# Minibinder design against an Aureispira SET domain protein

The target is a SET domain-containing protein from unclassified Aureispira.

Target sequence: MSQQIPHIFVAHSTLHGQGVFTGAKINAGSIIEICPILYLPKNDIVALQTTIINDYYFEWGTNLDAGALALGYGSIYNHSFKPNAYYNVDMENNTLSIYALRTITPGDEITINYNGDPEDDSPLWFESK

Starting binder sequence: EIKLYFAFPSRGGESYFLKKLKEFKENGDYDKAEKYLREKYEKFNKYGNPVSYETLKEVFDKI

Modelled complex:
Amino acid sequence: MSQQIPHIFVAHSTLHGQGVFTGAKINAGSIIEICPILYLPKNDIVALQTTIINDYYFEWGTNLDAGALALGYGSIYNHSFKPNAYYNVDMENNTLSIYALRTITPGDEITINYNGDPEDDSPLWFESK
Amino acid sequence: EIKLYFAFPSRGGESYFLKKLKEFKENGDYDKAEKYLREKYEKFNKYGNPVSYETLKEVFDKI
Repeated sequence: MSQQIPHIFVAHSTLHGQGVFTGAKINAGSIIEICPILYLPKNDIVALQTTIINDYYFEWGTNLDAGALALGYGSIYNHSFKPNAYYNVDMENNTLSIYALRTITPGDEITINYNGDPEDDSPLWFESK
Repeated sequence: EIKLYFAFPSRGGESYFLKKLKEFKENGDYDKAEKYLREKYEKFNKYGNPVSYETLKEVFDKI
């Protein structure tokens, strides 16, 4: 089942489109959201290439050729090379979870590093920063 | 059974992880690929993705 702390919300982001923000302080190390995963088999990914979903799923599976749509706000969090959050996956429960990397101030956008590692400054395939 | 150990947002494109591994394979840079996979193994585990090196190597072998 999904879990989401109170006072996070979706709004326009100066980074990209919509983003996830907090209206309250979030302590370092705390969980922000547990997102259920909607699994997208390989053939569904092919069919979805012409849809907006193509911009929102996570590469998934042994060969990273399947997909997962993170529910809740999980597919809306934007990228930063200086993120205030990180994410991981739980194989037993089929969830993607967002954690605070550091204390997050009210009003701040919550960001993750799309390389799966908050310390990774490898370039992305799309316009970053 | 397929176990899901890690994930990368698509944002309409291929992750740097896959792009880099394909580049190493195309260039025959197997030593660089191993070094990269070892680094990723440690970083993924550091941030709560309990993936094995063997699982990461399997991704490289299959691309």

Every structure and binding effect described here is a computational prediction, not a measurement.

## The N-terminal loop and neighboring helices

Mutating binder lysine 3 to glutamine and lysine 40 to leucine reduces predicted affinity. Lys3 only grazes target Met91, whereas Lys40, in helix 2, forms a salt bridge with target Asp120 that leucine cannot make. That loss is a plausible cause, but the mutant cannot be placed reliably on the target. The starting sequence remains the working design.

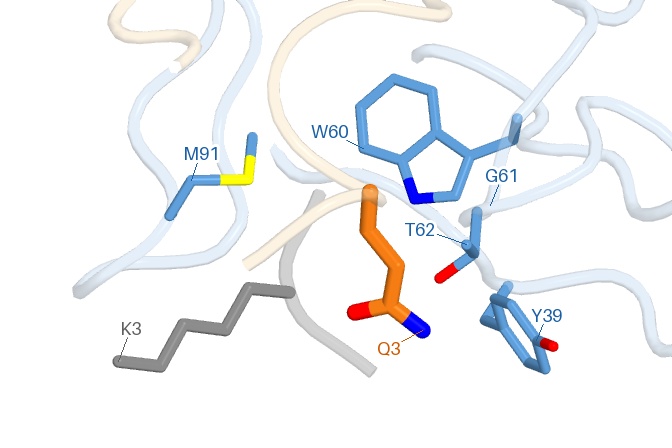
Lysine 3 to glutamine, overlaid on the earlier pose near target Trp60 and Met91, with the old side chain gray, the new one orange and target residues blue. The close-ups each come from a single predicted structure, whose polar contacts are dashed; the text counts only contacts that most of the models share.

Changing tyrosine 5 to asparagine and tyrosine 16 to proline makes the binder bind better in the model. In the loop, Asn5 replaces packing against target Met91 with hydrogen bonds to the backbone of Val89 and Met91. In helix 1, Pro16 meets target Leu124 instead of Ser122 and Pro123, and binder Lys20 gains a hydrogen bond to that serine. Either mutation could be responsible, and both are kept.

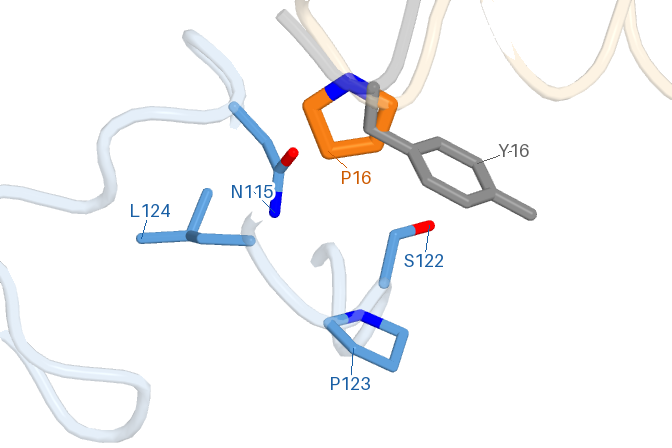
Tyrosine 16 to proline, beside target Ser122, Pro123 and Leu124.

With leucine 18 changed to lysine, the binder is predicted to bind more strongly. This helix 1 position still rests against target Leu64 and now also hydrogen-bonds to its backbone. Lysine probably suits the site by combining a nonpolar stem with a polar tip, and it joins the working design.

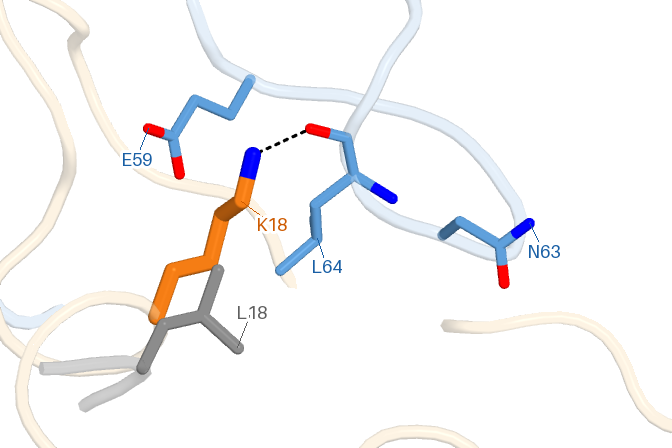
Leucine 18 to lysine, beside target Glu59, Asn63 and Leu64.

The alanine 7 to methionine mutant loses predicted strength against the working design. Methionine trades contact with target Trp60 for packing against Tyr87, while binder Leu4 and Asn5 lose their hold on target Met91. The larger side chain seems to unsettle the loop, so alanine stays.

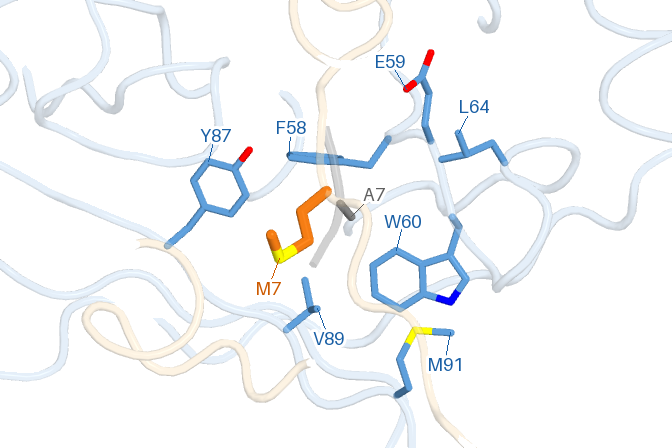
Alanine 7 to methionine, among target Trp60, Tyr87 and Val89.

Mutating leucine 4 to glutamate and tyrosine 47 to phenylalanine lowers computed affinity. Glu4 gives up most of leucine's packing with target Gly61, Thr62, Leu64 and Met91. Phe47, in helix 2, preserves the ring contacts but loses the hydrogen bond to target Glu119. Either loss could matter, and neither mutation is kept.

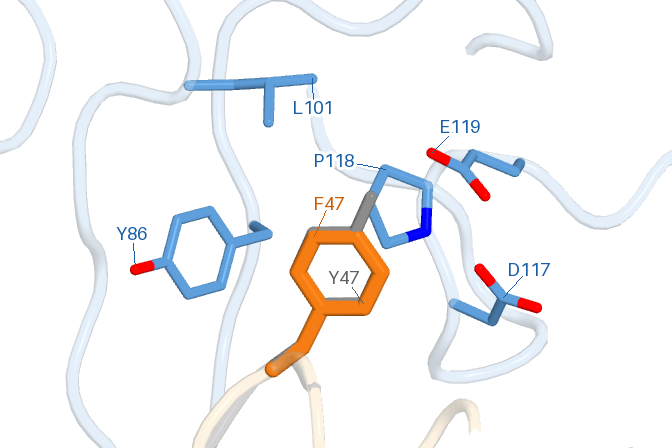
Tyrosine 47 to phenylalanine, beside target Tyr86, Pro118 and Glu119.

## The acidic patch and aromatic pocket

Changing lysine 40 to glutamate makes predicted binding far worse. The salt bridges to target Asp117 and Asp120 disappear, and glutamate finds no lasting partner, probably because these acids repel it. Lysine stays.

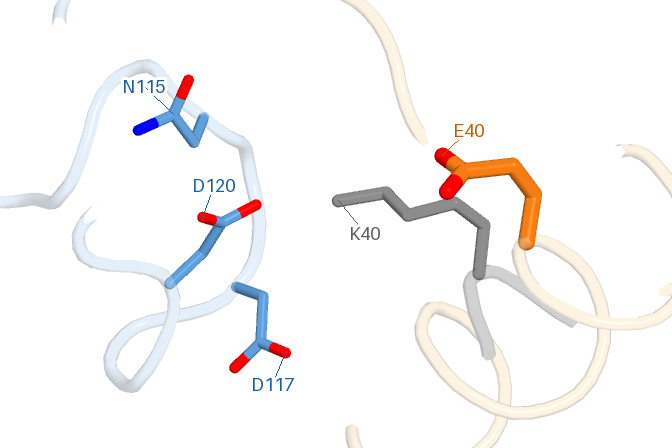
Lysine 40 to glutamate, near target Asp117 and Asp120.

After mutation of proline 9 to isoleucine, modelled binding is weaker. Both residues lie against target Phe58 and Tyr114, but neighboring binder Ser10 loses a hydrogen bond to the backbone of target Tyr57. Proline, which is retained, may hold the loop in a favorable shape.

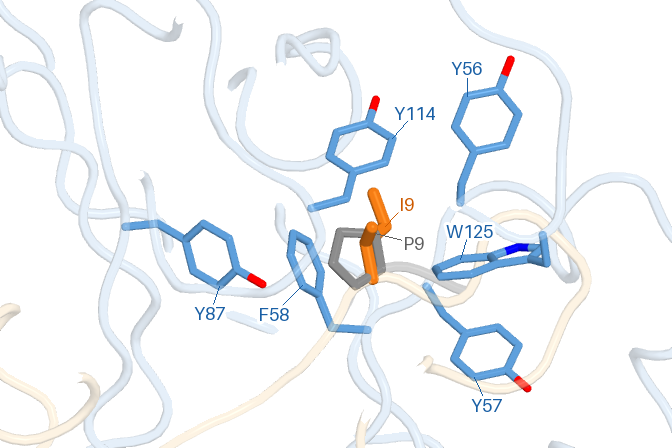
Proline 9 to isoleucine, beside target Phe58 and Tyr114.

The mutant combining proline 9 to isoleucine with arginine 11 to tryptophan falls far below the working design in predicted strength and is dropped. Tryptophan touches target Asp55, Trp125 and Phe126 but forfeits arginine's hydrogen bonds to Asn78 and Tyr114. Since isoleucine alone costs less, the extra damage likely comes from position 11, where aromatic bulk seems a poor substitute for a charged hydrogen-bond donor.

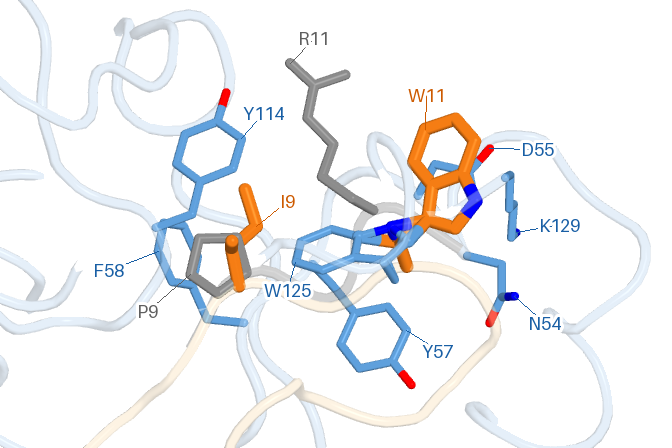
Arginine 11 to tryptophan and proline 9 to isoleucine, among target Asp55, Phe58, Tyr114 and Trp125.

The serine 15 to aspartate mutation reduces predicted affinity. This loop serine hydrogen-bonds to target Glu59 through both side chain and backbone. Aspartate loses those bonds and puts a negative charge next to the glutamate, a likely source of repulsion. Serine stays.

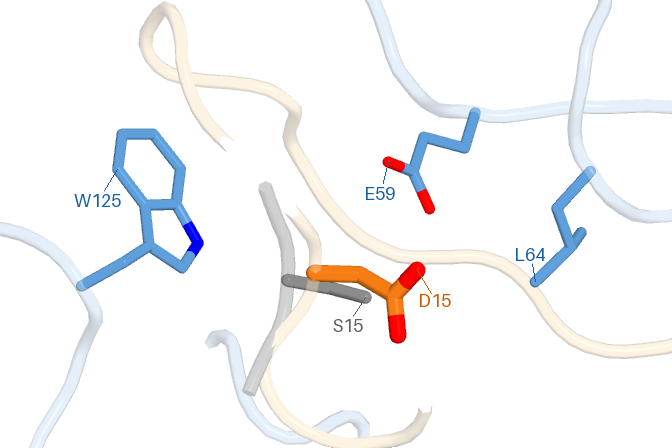
Serine 15 to aspartate, beside target Glu59.

Together, proline 9 to alanine, serine 10 to histidine, phenylalanine 44 to glutamine and asparagine 49 to aspartate make computed binding far worse, and none is kept. Beforehand, binder Pro9 and Ser10 engage the target around Tyr57 and Phe58, Phe44 skims target Asn115 and Gly116, and Asn49 bonds to the backbone of target Val89. The mutant's placement is too uncertain for contacts to explain the drop.

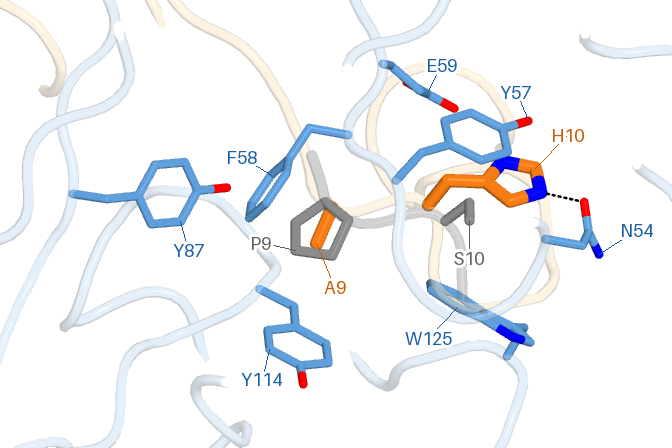
Serine 10 to histidine and proline 9 to alanine, near target Tyr57, Phe58 and Tyr114.

With lysine 40 changed to arginine, the binder is expected to bind more weakly. Arginine makes the same salt bridges with target Asp117 and Asp120, so the contacts do not explain the result. Lysine is retained.

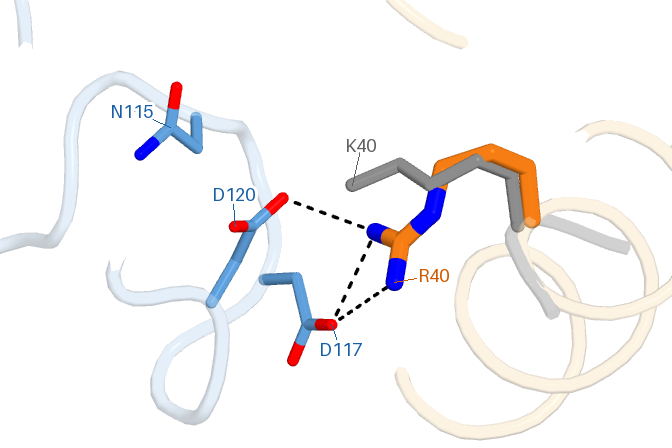
Lysine 40 to arginine, near target Asp117 and Asp120.

The lysine 43 to arginine mutant gains predicted strength and becomes the working design. One helical turn from position 40, lysine pairs with target Glu119, whereas arginine forms salt bridges with Asp117 and Asp120 while still touching Glu119. Its broad guanidinium group may span this acidic patch better.

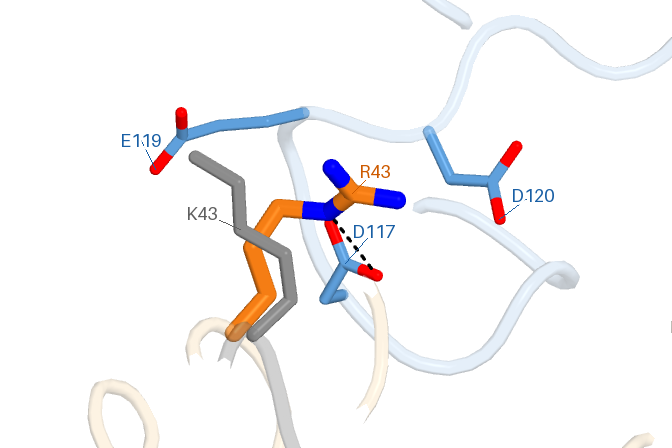
Lysine 43 to arginine, beside target Asp117, Glu119 and Asp120.

## The rim of the interface and the end of helix 2

Mutating leucine 4 to asparagine, serine 10 to alanine, lysine 19 to arginine and threonine 55 to serine enhances predicted affinity. Asn4 exchanges nonpolar packing for a hydrogen bond to target Thr62. Ala10 loses serine's side-chain bonds but keeps its backbone pairing with target Tyr57. Arg19 reaches target Trp125, where lysine had no stable contact, and position 55 remains unengaged. All four carry forward, with their individual contributions unresolved.

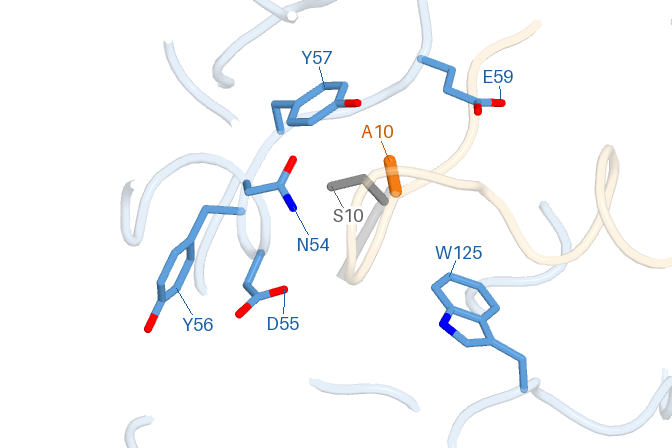
Serine 10 to alanine, near target Asn54, Tyr57 and Glu59.

Changing glutamate 58 to lysine leaves modelled binding about the same. Contact with target Asn63 becomes fainter, but this helix 3 position has no salt bridge to lose, which may explain its tolerance of charge reversal. Glutamate stays.

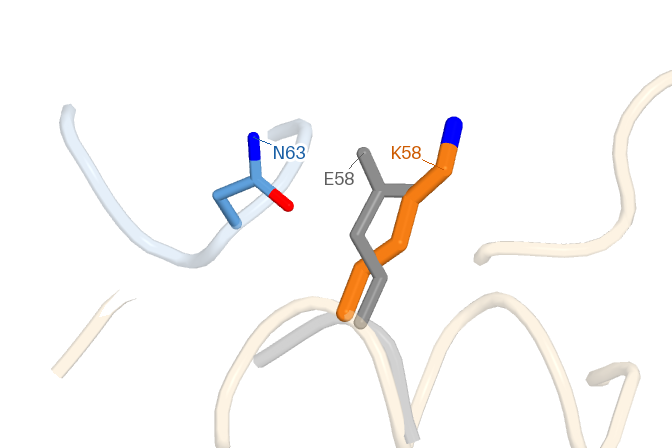
Glutamate 58 to lysine, beside target Asn63.

After mutation of tyrosine 47 to asparagine and asparagine 49 to aspartate, predicted binding is weaker. Asn47 hydrogen-bonds to target Asp117 but loses the ring's contacts with Tyr86, Pro118 and Glu119. Asp49 loses the bond to the backbone of target Val89. The new contacts apparently cannot compensate, and both mutations are dropped.

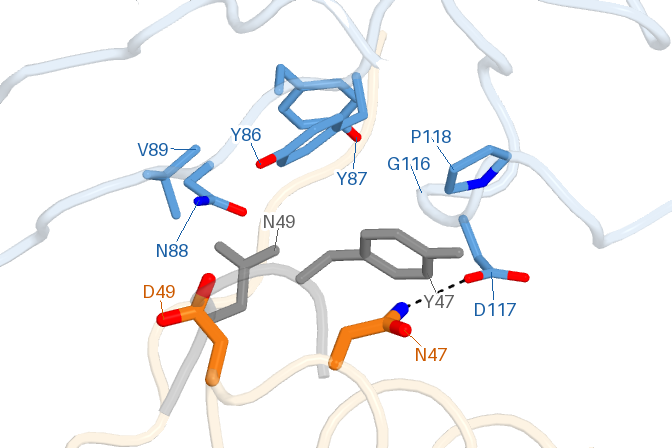
Tyrosine 47 to asparagine and asparagine 49 to aspartate, near target Tyr86, Asn88, Val89 and Asp117.

The mutant carrying tyrosine 41 to valine and phenylalanine 44 to leucine gains computed strength over the working design. Position 41 has no consistent target contact in either form, and Leu44 loosens phenylalanine's packing with target Gly116 and Asp117. Binder Arg43 gains packing against target Asp120, but the contacts offer no clear explanation. Both mutations are kept.

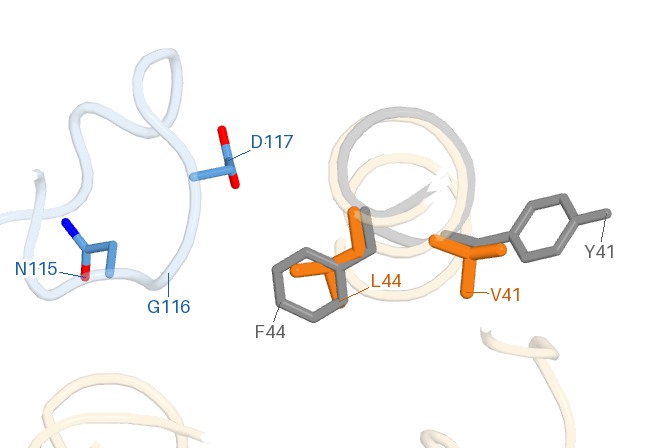
Phenylalanine 44 to leucine and tyrosine 41 to valine, with target Asn115, Gly116 and Asp117.

Mutating arginine 19 to tyrosine and glutamate 58 to alanine is roughly neutral for predicted affinity. Tyr19 still leans on target Trp125 without arginine's hydrogen bond to its backbone, and Ala58 only brushes target Asn63. Neither original side chain appears essential, though both are retained.

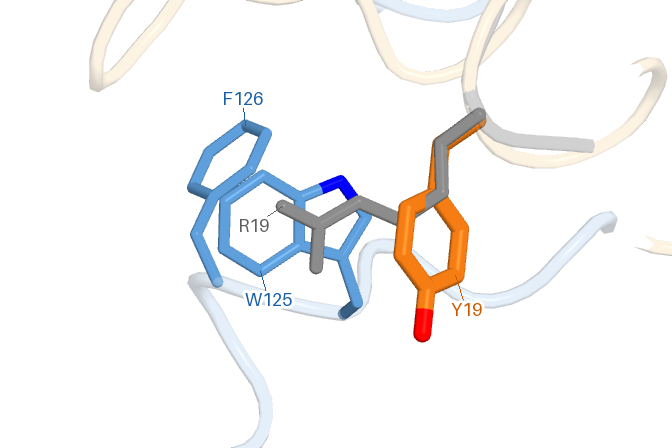
Arginine 19 to tyrosine, beside target Trp125 and Phe126.

Changing phenylalanine 6 to methionine and tyrosine 47 to methionine makes modelled binding worse. Position 6 shifts from target Leu64 to Tyr87 and Gly116. Met47 still touches target Tyr86 and Pro118, but target Glu119 loses both the tyrosine's hydrogen bond and its salt bridge with binder Lys46. Either site could account for the decline, and neither mutation is kept.

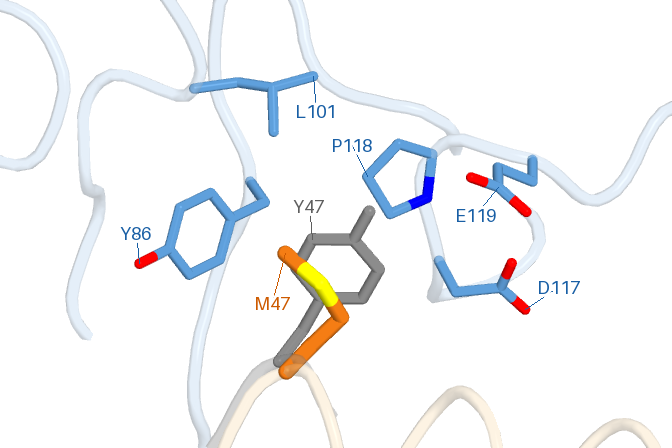
Tyrosine 47 to methionine, beside target Tyr86, Pro118 and Glu119.

## The interface as a whole

The best design is the working design completed by tyrosine 41 to valine and phenylalanine 44 to leucine. It also carries Asn4, Asn5, Ala10, Pro16, Lys18, Arg19, Arg43 and Ser55. It is predicted to bind far better than the start, through a confidently modelled interface.

Final binder sequence: EIKNNFAFPARGGESPFKRKLKEFKENGDYDKAEKYLREKVERLNKYGNPVSYESLKEVFDKI

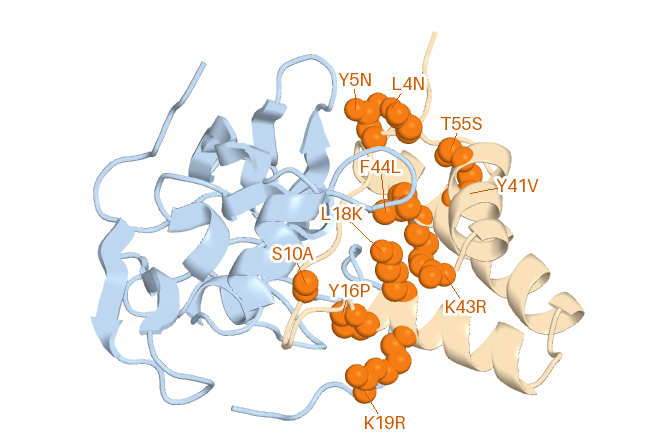
The final complex, with the target pale blue, the binder pale orange and side chains that differ from the start as orange spheres.

The predictions favor a binder loop that pairs its backbone with target Tyr57 and Glu59, with small Ala7, rigid Pro9, hydrogen-bonding Arg11 and neutral, polar Ser15. Beside target Leu64, they favor binder Lys18, which both packs and hydrogen-bonds. The target's Asp117, Glu119 and Asp120 call for positive charge on helix 2, specifically lysine at 40 and arginine at 43. Binder Tyr47 appears to supply a useful ring and hydroxyl, although it is never mutated alone. Positions 19 and 58 look more tolerant.

The predictions argue against acidic residues at binder positions 15 and 40, extra bulk at 7, 9 and 11, and treating lysine and arginine as interchangeable at the acidic patch.